The starting design is a 69-residue helical minibinder, modelled with its first two helices against a 2Fe-2S ferredoxin-type domain-containing protein from Gammaproteobacteria.

Target sequence: MSTENKRHLVSFFDPAFEPVSIEHGELLSEVLDAKNSPLLFGCRTGICGTCVIEVEGELPEPDEEEIELLEVYAPDNPKARLACQIELTDAIRVRPLNFD

Starting binder sequence: SPPPSAQAALVEEFMRNVDRMIDIVYKQQPVDAEKREKVMRIIKRHARKQGIEVDEEFIRRVEEIFDRQ

Here is the predicted structure of the unmutated complex.
């Protein structure tokens, strides 16, 4: 029985950070922080734009509230997500979309 | 109910997040009246979810942030 122990790698475009193994279904924000990733988690609701990232790989579709915020922060970027809203379901590669 | 000092701190942190949001929005794209109204609706919804009262003072403070752009 290994389904709850299934893990995926989150890798980073920034070569300074090694990939991080995260359990399937776990929130990125529960494992990632400034020590092990280039990602920043501020308000954790997405409103401040601190956790906006670009993702390559497969993830569940964002909900309506996340879509509204993404239309504000990253219009016309189909790879953009709010990292604080991500539950990991497959291997992904990410980079922050920090705006200064 | 939270104490008044904790509520004030929550509001101040929220306003810093709003300041950052609006700054980012204006740097990336033109902001017409429709876009400004959409952003205001999102701000109000998030404030209410965090237990912040959306009264005349709240709205005035957010409008001031928009107006500084």
């Amino acid at each position: 029985m290994s389904t709850e122990n299934k893990r995926h790698l989150v890798s980073f475009f920034d070569p300074a950070f090694e990939p991080v193994s995260i359990e399937h279904g776990e929130l990125l924000s529960e494992v990632l922080d400034a020590k092990n990733s280039p990602l920043l988690f501020g308000c954790r609701t997405g409103i401040c734009g601190t956790c906006v990232i670009e993702v390559e790989g497969e993830l569940p579709e964002p909900d309506e509230e996340e879509i509204e915020l993404l239309e504000v922060y990253a219009p016309d970027n189909p790879k953009a997500r709010l990292a604080c809203q991500i539950e990991l379901t497959d291997a992904i590669r990410v980079r922050p979309l920090n705006f200064d | 109910s939270p104490p008044p000092s904790a509520q004030a701190a929550l509001v101040e942190e929220f306003m810093r997040n709003v300041d950052r949001m609006i700054d980012i929005v204006y740097k990336q794209q033109p902001v017409d009246a429709e876009k400004r109204e959409k952003v205001m609706r999102i701000i109000k919804r998030h404030a209410r979810k965090q237990g912040i009262e959306v009264d005349e003072e709240f709205i005035r403070r957010v409008e001031e942030i928009f107006d500084r752009q």

On helix 1, binder F14, N17, R20 and M21 cover the target loop at I47 and C48. Binder I24 rests on target Y73 and F99, and K27 pairs with target D100. Binder Q28 and Q29 hydrogen-bond to the backbone of target Y73 and V72. On helix 2, binder K38, R45 and K49 form salt bridges with target E71, E68 and E65.

All structures and outcomes here are computed, and none has been confirmed by experiment. Each variant is built on the best design so far and compared with it.

## Positions 20 and 45

Are R20A and R45I together good or bad for predicted binding? Bad. Binder R20 lies against target C48, which alanine hardly reaches, and isoleucine cannot replace R45's salt bridge to target E68. Either loss could explain the result, and neither swap is kept.

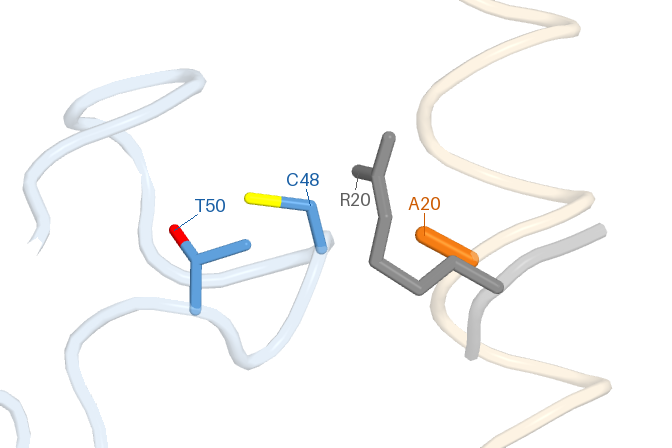
R20A beside target C48 and T50, with the old side chain gray, the new one orange and target residues blue. These views use one predicted model apiece and draw its polar contacts as dashes; the text counts only contacts that most of the models share.

## Positions 17 and 67

Do N17Q and D67E make a better binder? Yes, the prediction improves, and both are carried forward. Glutamine keeps the amide but is a carbon longer, holding target I47 and C48 while also reaching C43. Position 67, on helix 3, has no lasting target contact either way, so the extra reach is the likelier explanation.

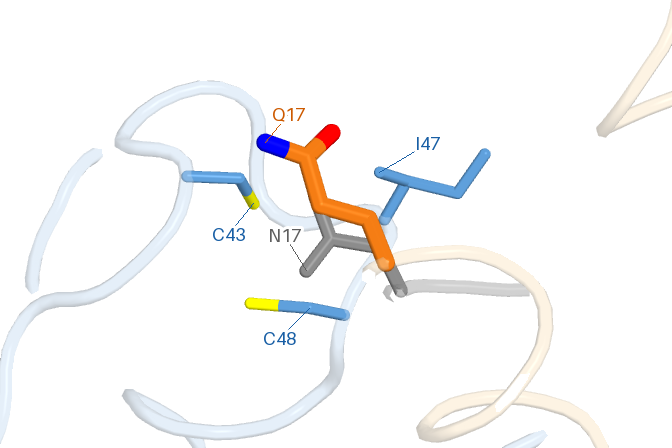
N17Q with target C43, I47 and C48.

## Positions 17 and 21

Are Q17V and M21R predicted to be beneficial, detrimental or neutral? Strongly detrimental, and both are dropped. The variant has no reliable placement on the target. Valine may be too short to cover the loop as Q17 does, while arginine brings a charge to where M21 nestles against target I47 and Y73.

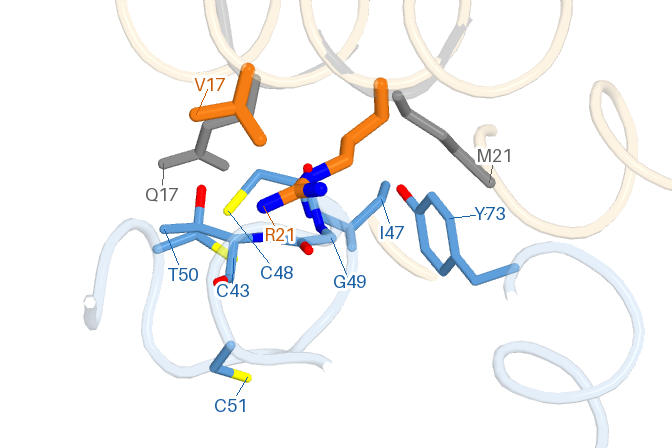
M21R and Q17V laid onto the earlier design's pose, near target C43, I47, C48 and Y73.

## Positions 28, 38 and 50

Do Q28R, K38T and Q50R help or hurt predicted binding? They hurt, so none stays. Binder R28 retains the backbone hydrogen bond to target Y73 but stops packing against that residue. T38 gives up the salt bridge to target E71, and binder V39 loses target V72. These losses seem to outweigh R50's new hydrogen bond to target T45.

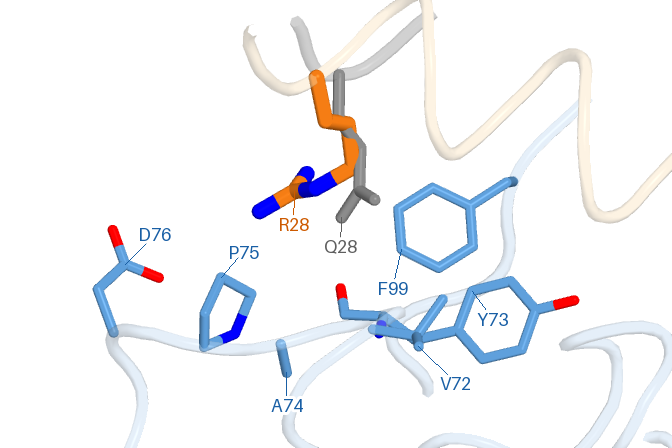
Q28R with target V72, Y73, P75 and F99.

## Positions 46 and 49

Is the binder expected to be better with H46R and K49Q? No, worse, and both are set aside. Binder H46 touches target I47 and hydrogen-bonds to E65. Arginine keeps I47, bonds to the E65 backbone, and adds packing on L69 and a salt bridge with E68. Q49, however, forfeits lysine's salt bridge to target E65, which may cost more than arginine gains.

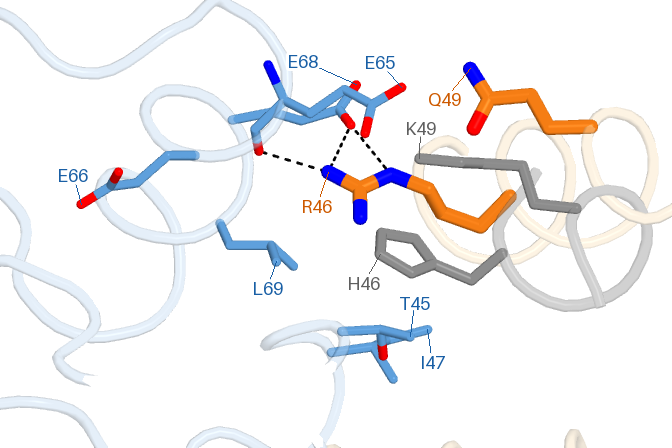
H46R and K49Q with target I47, E65, E68 and L69.

## Positions 14, 42 and 46

Which predicted label fits F14E, I42L and H46T: beneficial, detrimental or neutral? Detrimental, and all are discarded. Binder F14's ring lies on target I47, which glutamate only grazes, plausibly because a charge suits that greasy surface poorly. L42 keeps isoleucine's contacts with target E68 and L69. T46 touches target T45 and I47 but lacks histidine's hydrogen bond to E65.

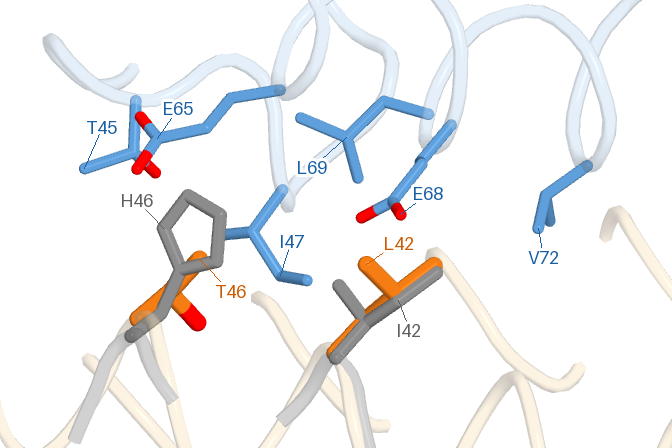
I42L and H46T with target T45, I47, E65, E68 and L69.

## Positions 24, 42 and 45

Are I24L, I42F and R45K good or bad for predicted binding? Very bad, with no dependable pose, so none is retained. Leucine reshapes the side chain lying against target G49, Y73 and F99. Phenylalanine adds bulk beside target E68 and L69, and lysine shortens the reach toward E68. Any of these could upset a close fit.

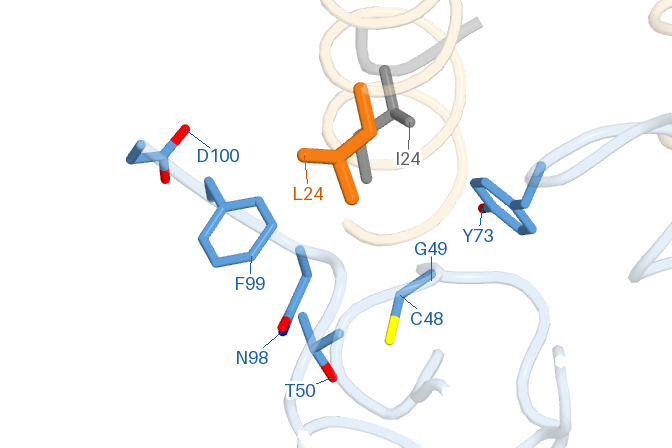
I24L with target G49, Y73 and F99.

## Positions 43 and 50

Do I43W and Q50E make a better binder? No, a far worse one in the prediction, and both are dropped. Tryptophan settles on target I47, which isoleucine only brushes, but binder F14 and M21 lose their hold there, suggesting that the big ring crowds them out. E50 skims target T45 as glutamine does, while adding negative charge near an acidic surface.

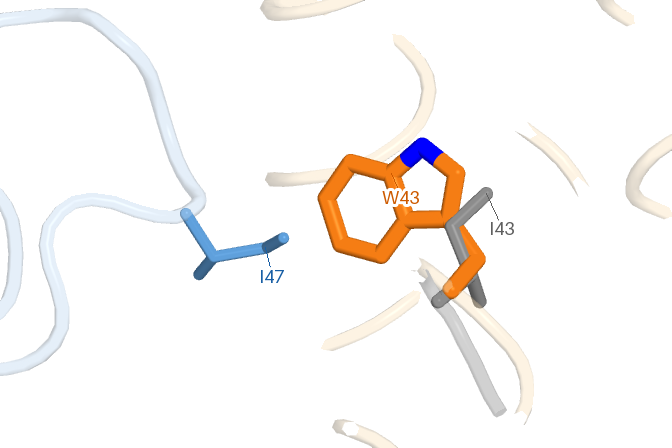
I43W beside target I47.

## Positions 21 and 24

Are M21F and I24T expected to be beneficial, detrimental or neutral? Markedly detrimental, so neither stays. Binder F21 keeps target I47 and Y73 and adds L69 and V72. The smaller, polar T24 keeps target Y73 but loses G49 and F99. Broader contact at one position apparently fails to repay the loss at its neighbor, though the ring may itself fit poorly.

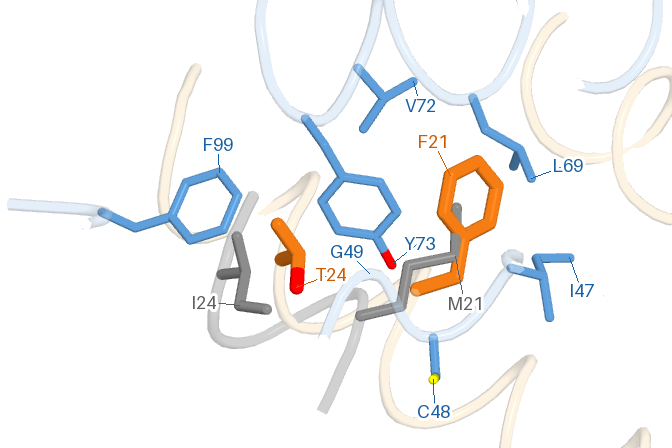
M21F and I24T with target I47, G49, L69, V72, Y73 and F99.

## Positions 7, 35 and 69

Do Q7L, K35M and Q69R help or hurt predicted binding? They help, and all three are carried forward. Binder positions 7 and 69 have no stable target contact before or after, and M35 grazes target V72 just as lysine does. Elsewhere, binder Q28 gains target P75, while Q17 loses target C43 and V39 loses target V72. These contacts do not explain the improvement.

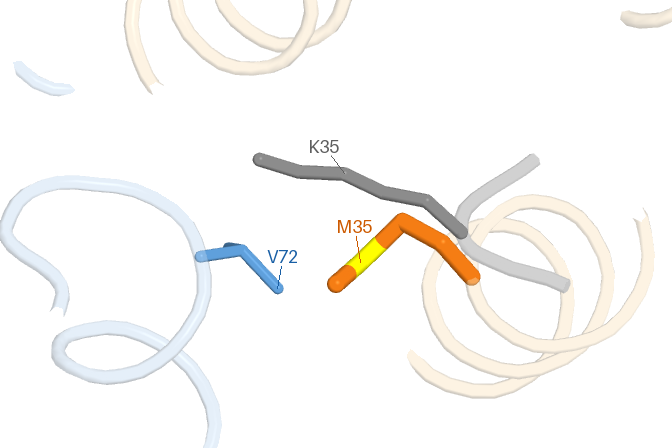
K35M beside target V72.

## Positions 14 and 21

Is the binder expected to be better with F14W and M21I? No, far worse, with no trustworthy placement, and both are discarded. Both original residues lie on target I47, and M21 also meets target Y73. A larger ring and a branched replacement for flexible methionine may not fit this shared space, although both remain hydrophobic.

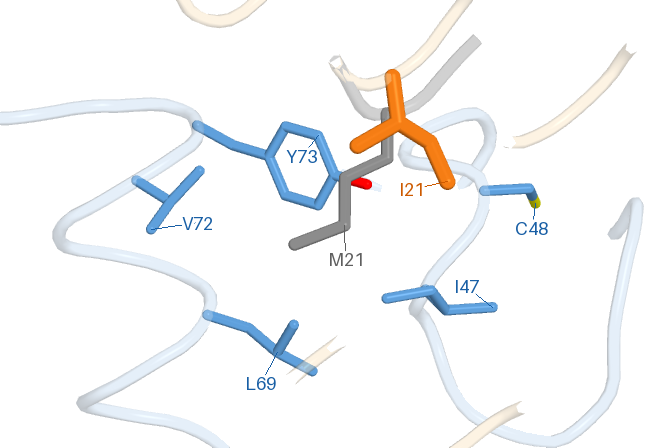
M21I with target I47, L69, V72 and Y73.

## Positions 20 and 38

Which predicted label fits R20K and K38L: beneficial, detrimental or neutral? Detrimental, so neither is kept. Binder R20 packs against target C48 and hydrogen-bonds to its backbone, whereas lysine only skims C48 and T50. L38 keeps target V72 and adds E68 but cannot form the E71 salt bridge. Binder Q28 also stops packing against target Y73. The lost polar contacts are a plausible cause.

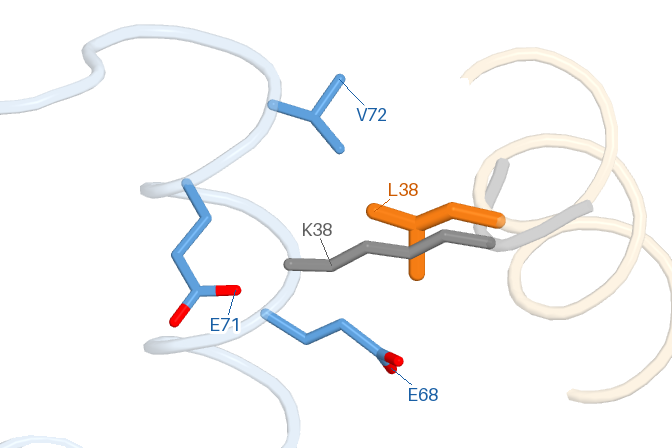
K38L with target E68, E71 and V72.

## Positions 14 and 37

Are F14Y and E37R good or bad for predicted binding? Good, and both are carried forward. Tyrosine preserves the ring on target I47. Position 37 has no lasting target contact either way, though a positive charge may suit this acidic target. Binder Q17 regains target C43, K27 meets target F99, and H46 bonds to the backbone of target T45. Neither swap can be credited alone.

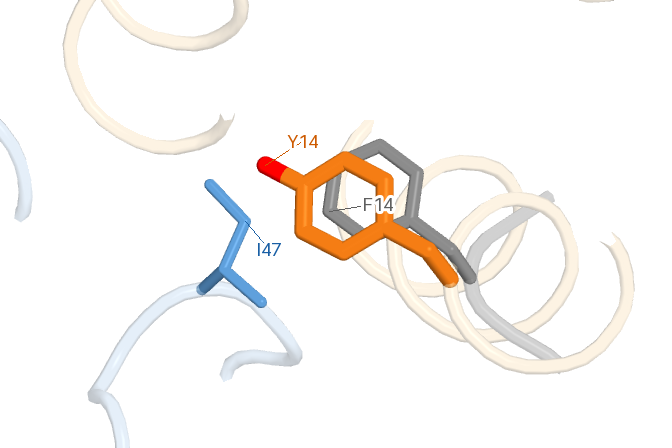
F14Y beside target I47.

## Positions 24 and 42

Do I24M and I42H make a better binder? No, the prediction is much worse and yields no reliable pose, so both are dropped. Methionine replaces a compact, branched group against target G49, Y73 and F99, and histidine puts a polar ring by target E68 and L69. Isoleucine's shape may matter at either site.

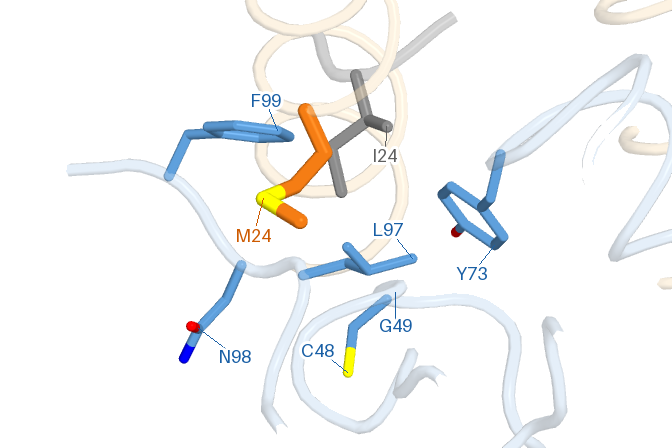
I24M with target G49, Y73 and F99.

## Positions 21 and 38

Are M21R and K38A predicted to be beneficial, detrimental or neutral? Strongly detrimental, again without a dependable placement, and neither stays. Arginine once more brings charge to the hydrophobic patch at target I47 and Y73, a likely mismatch. Alanine also removes the side chain that pairs with target E71 and leans on V72.

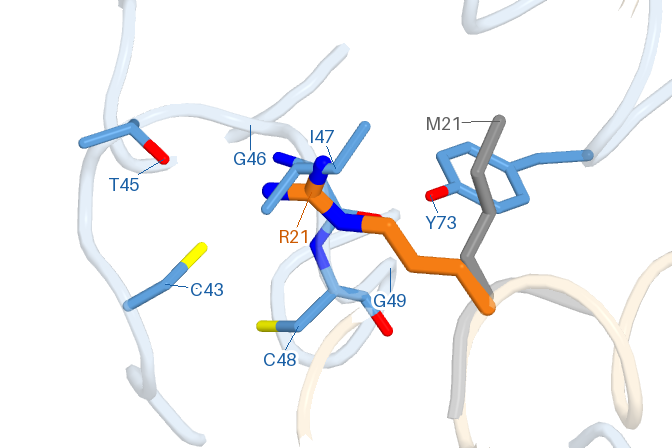
M21R laid onto the earlier design's pose, near target I47, C48 and Y73.

## Positions 25 and 46

Do V25I and H46Q help or hurt predicted binding? They hurt greatly, and both are set aside. Binder I25 touches target V72 as valine does. Q46 rests on target T45 and I47 but lacks histidine's hydrogen bonds to T45. Binder Q17, I24 and K27 lose target C43, G49 and F99 respectively, hinting at a shift that a new salt bridge from binder R41 to target E68 does not offset.

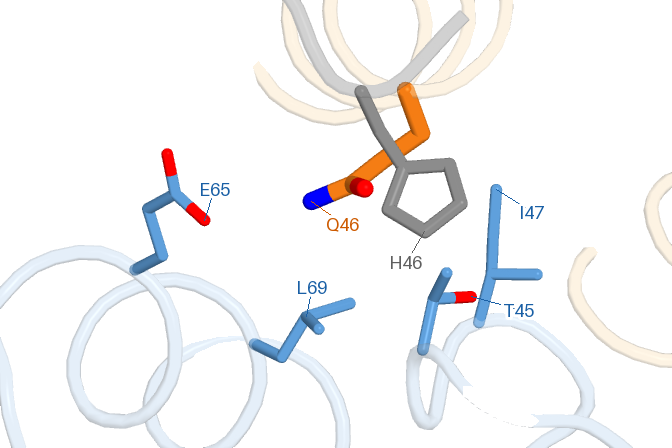
H46Q with target T45, I47, E65 and L69.

## Positions 20 and 24

Is the binder expected to be better with R20K and I24V? No, far worse, so neither is retained. Binder K20 still lies against target C48, and V24 keeps target Y73 and F99 but falls short of G49. That gap may matter, though such a small contact change does not fully explain so large a drop.

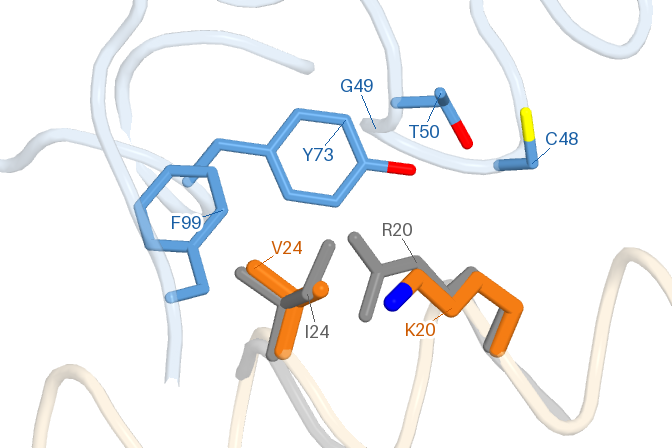
I24V and R20K with target C48, G49, Y73 and F99.

## Positions 21 and 27

Which predicted label fits M21Y and K27I: beneficial, detrimental or neutral? Severely detrimental, with no credible pose, and both are discarded. Tyrosine puts a rigid ring where methionine can bend around target I47 and Y73. Isoleucine cannot reproduce the salt bridge from binder K27 to target D100. Either could be responsible.

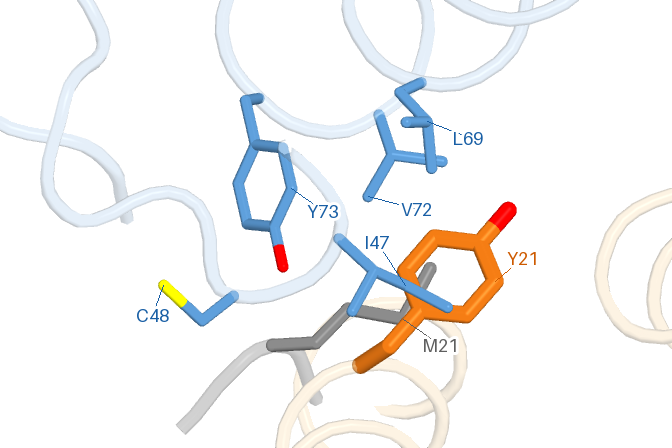
M21Y with target I47, L69, V72 and Y73.

## What this target wants

The best design overall carries Q7L, F14Y, N17Q, K35M, E37R, D67E and Q69R. It is predicted to bind far better than the start, through a confidently modelled interface.

Final binder sequence: SPPPSALAALVEEYMRQVDRMIDIVYKQQPVDAEMRRKVMRIIKRHARKQGIEVDEEFIRRVEEIFERR

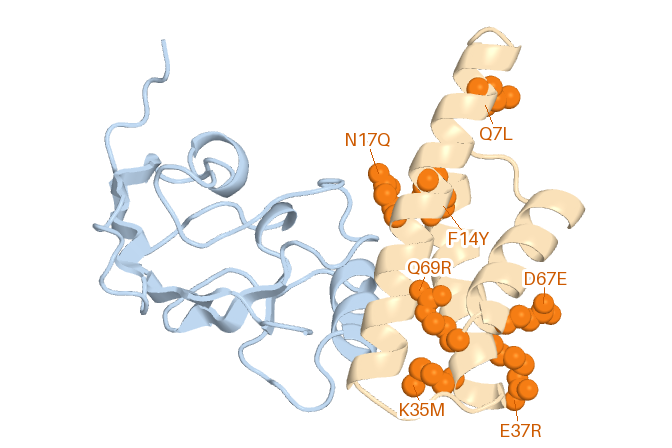
The final complex, with the target pale blue, the binder pale orange and side chains that differ from the start as orange spheres.

Because the swaps come in groups, the preference at any single position is an inference. The predictions favor a hydrophobic center with flexible M21 against target I47 and Y73, and branched I24 against target G49, Y73 and F99. Every variant that alters either residue fares far worse. Along the target loop, they favor tyrosine or phenylalanine at binder position 14, glutamine at 17 to reach C43, arginine at 20 over C48, and histidine at 46 to hydrogen-bond with T45.

Around that center, they favor positive binder side chains facing the target's acids: K27 with D100, K38 with E71, R45 with E68, and K49 with E65. Binder Q28 and Q29 supply hydrogen bonds to the target backbone, while V25 and I42 cover target V72 and L69.

The predictions argue against charge at binder positions 14 and 21, bulky rings at 21, 42 or 43, and giving up a salt bridge for extra contact nearby.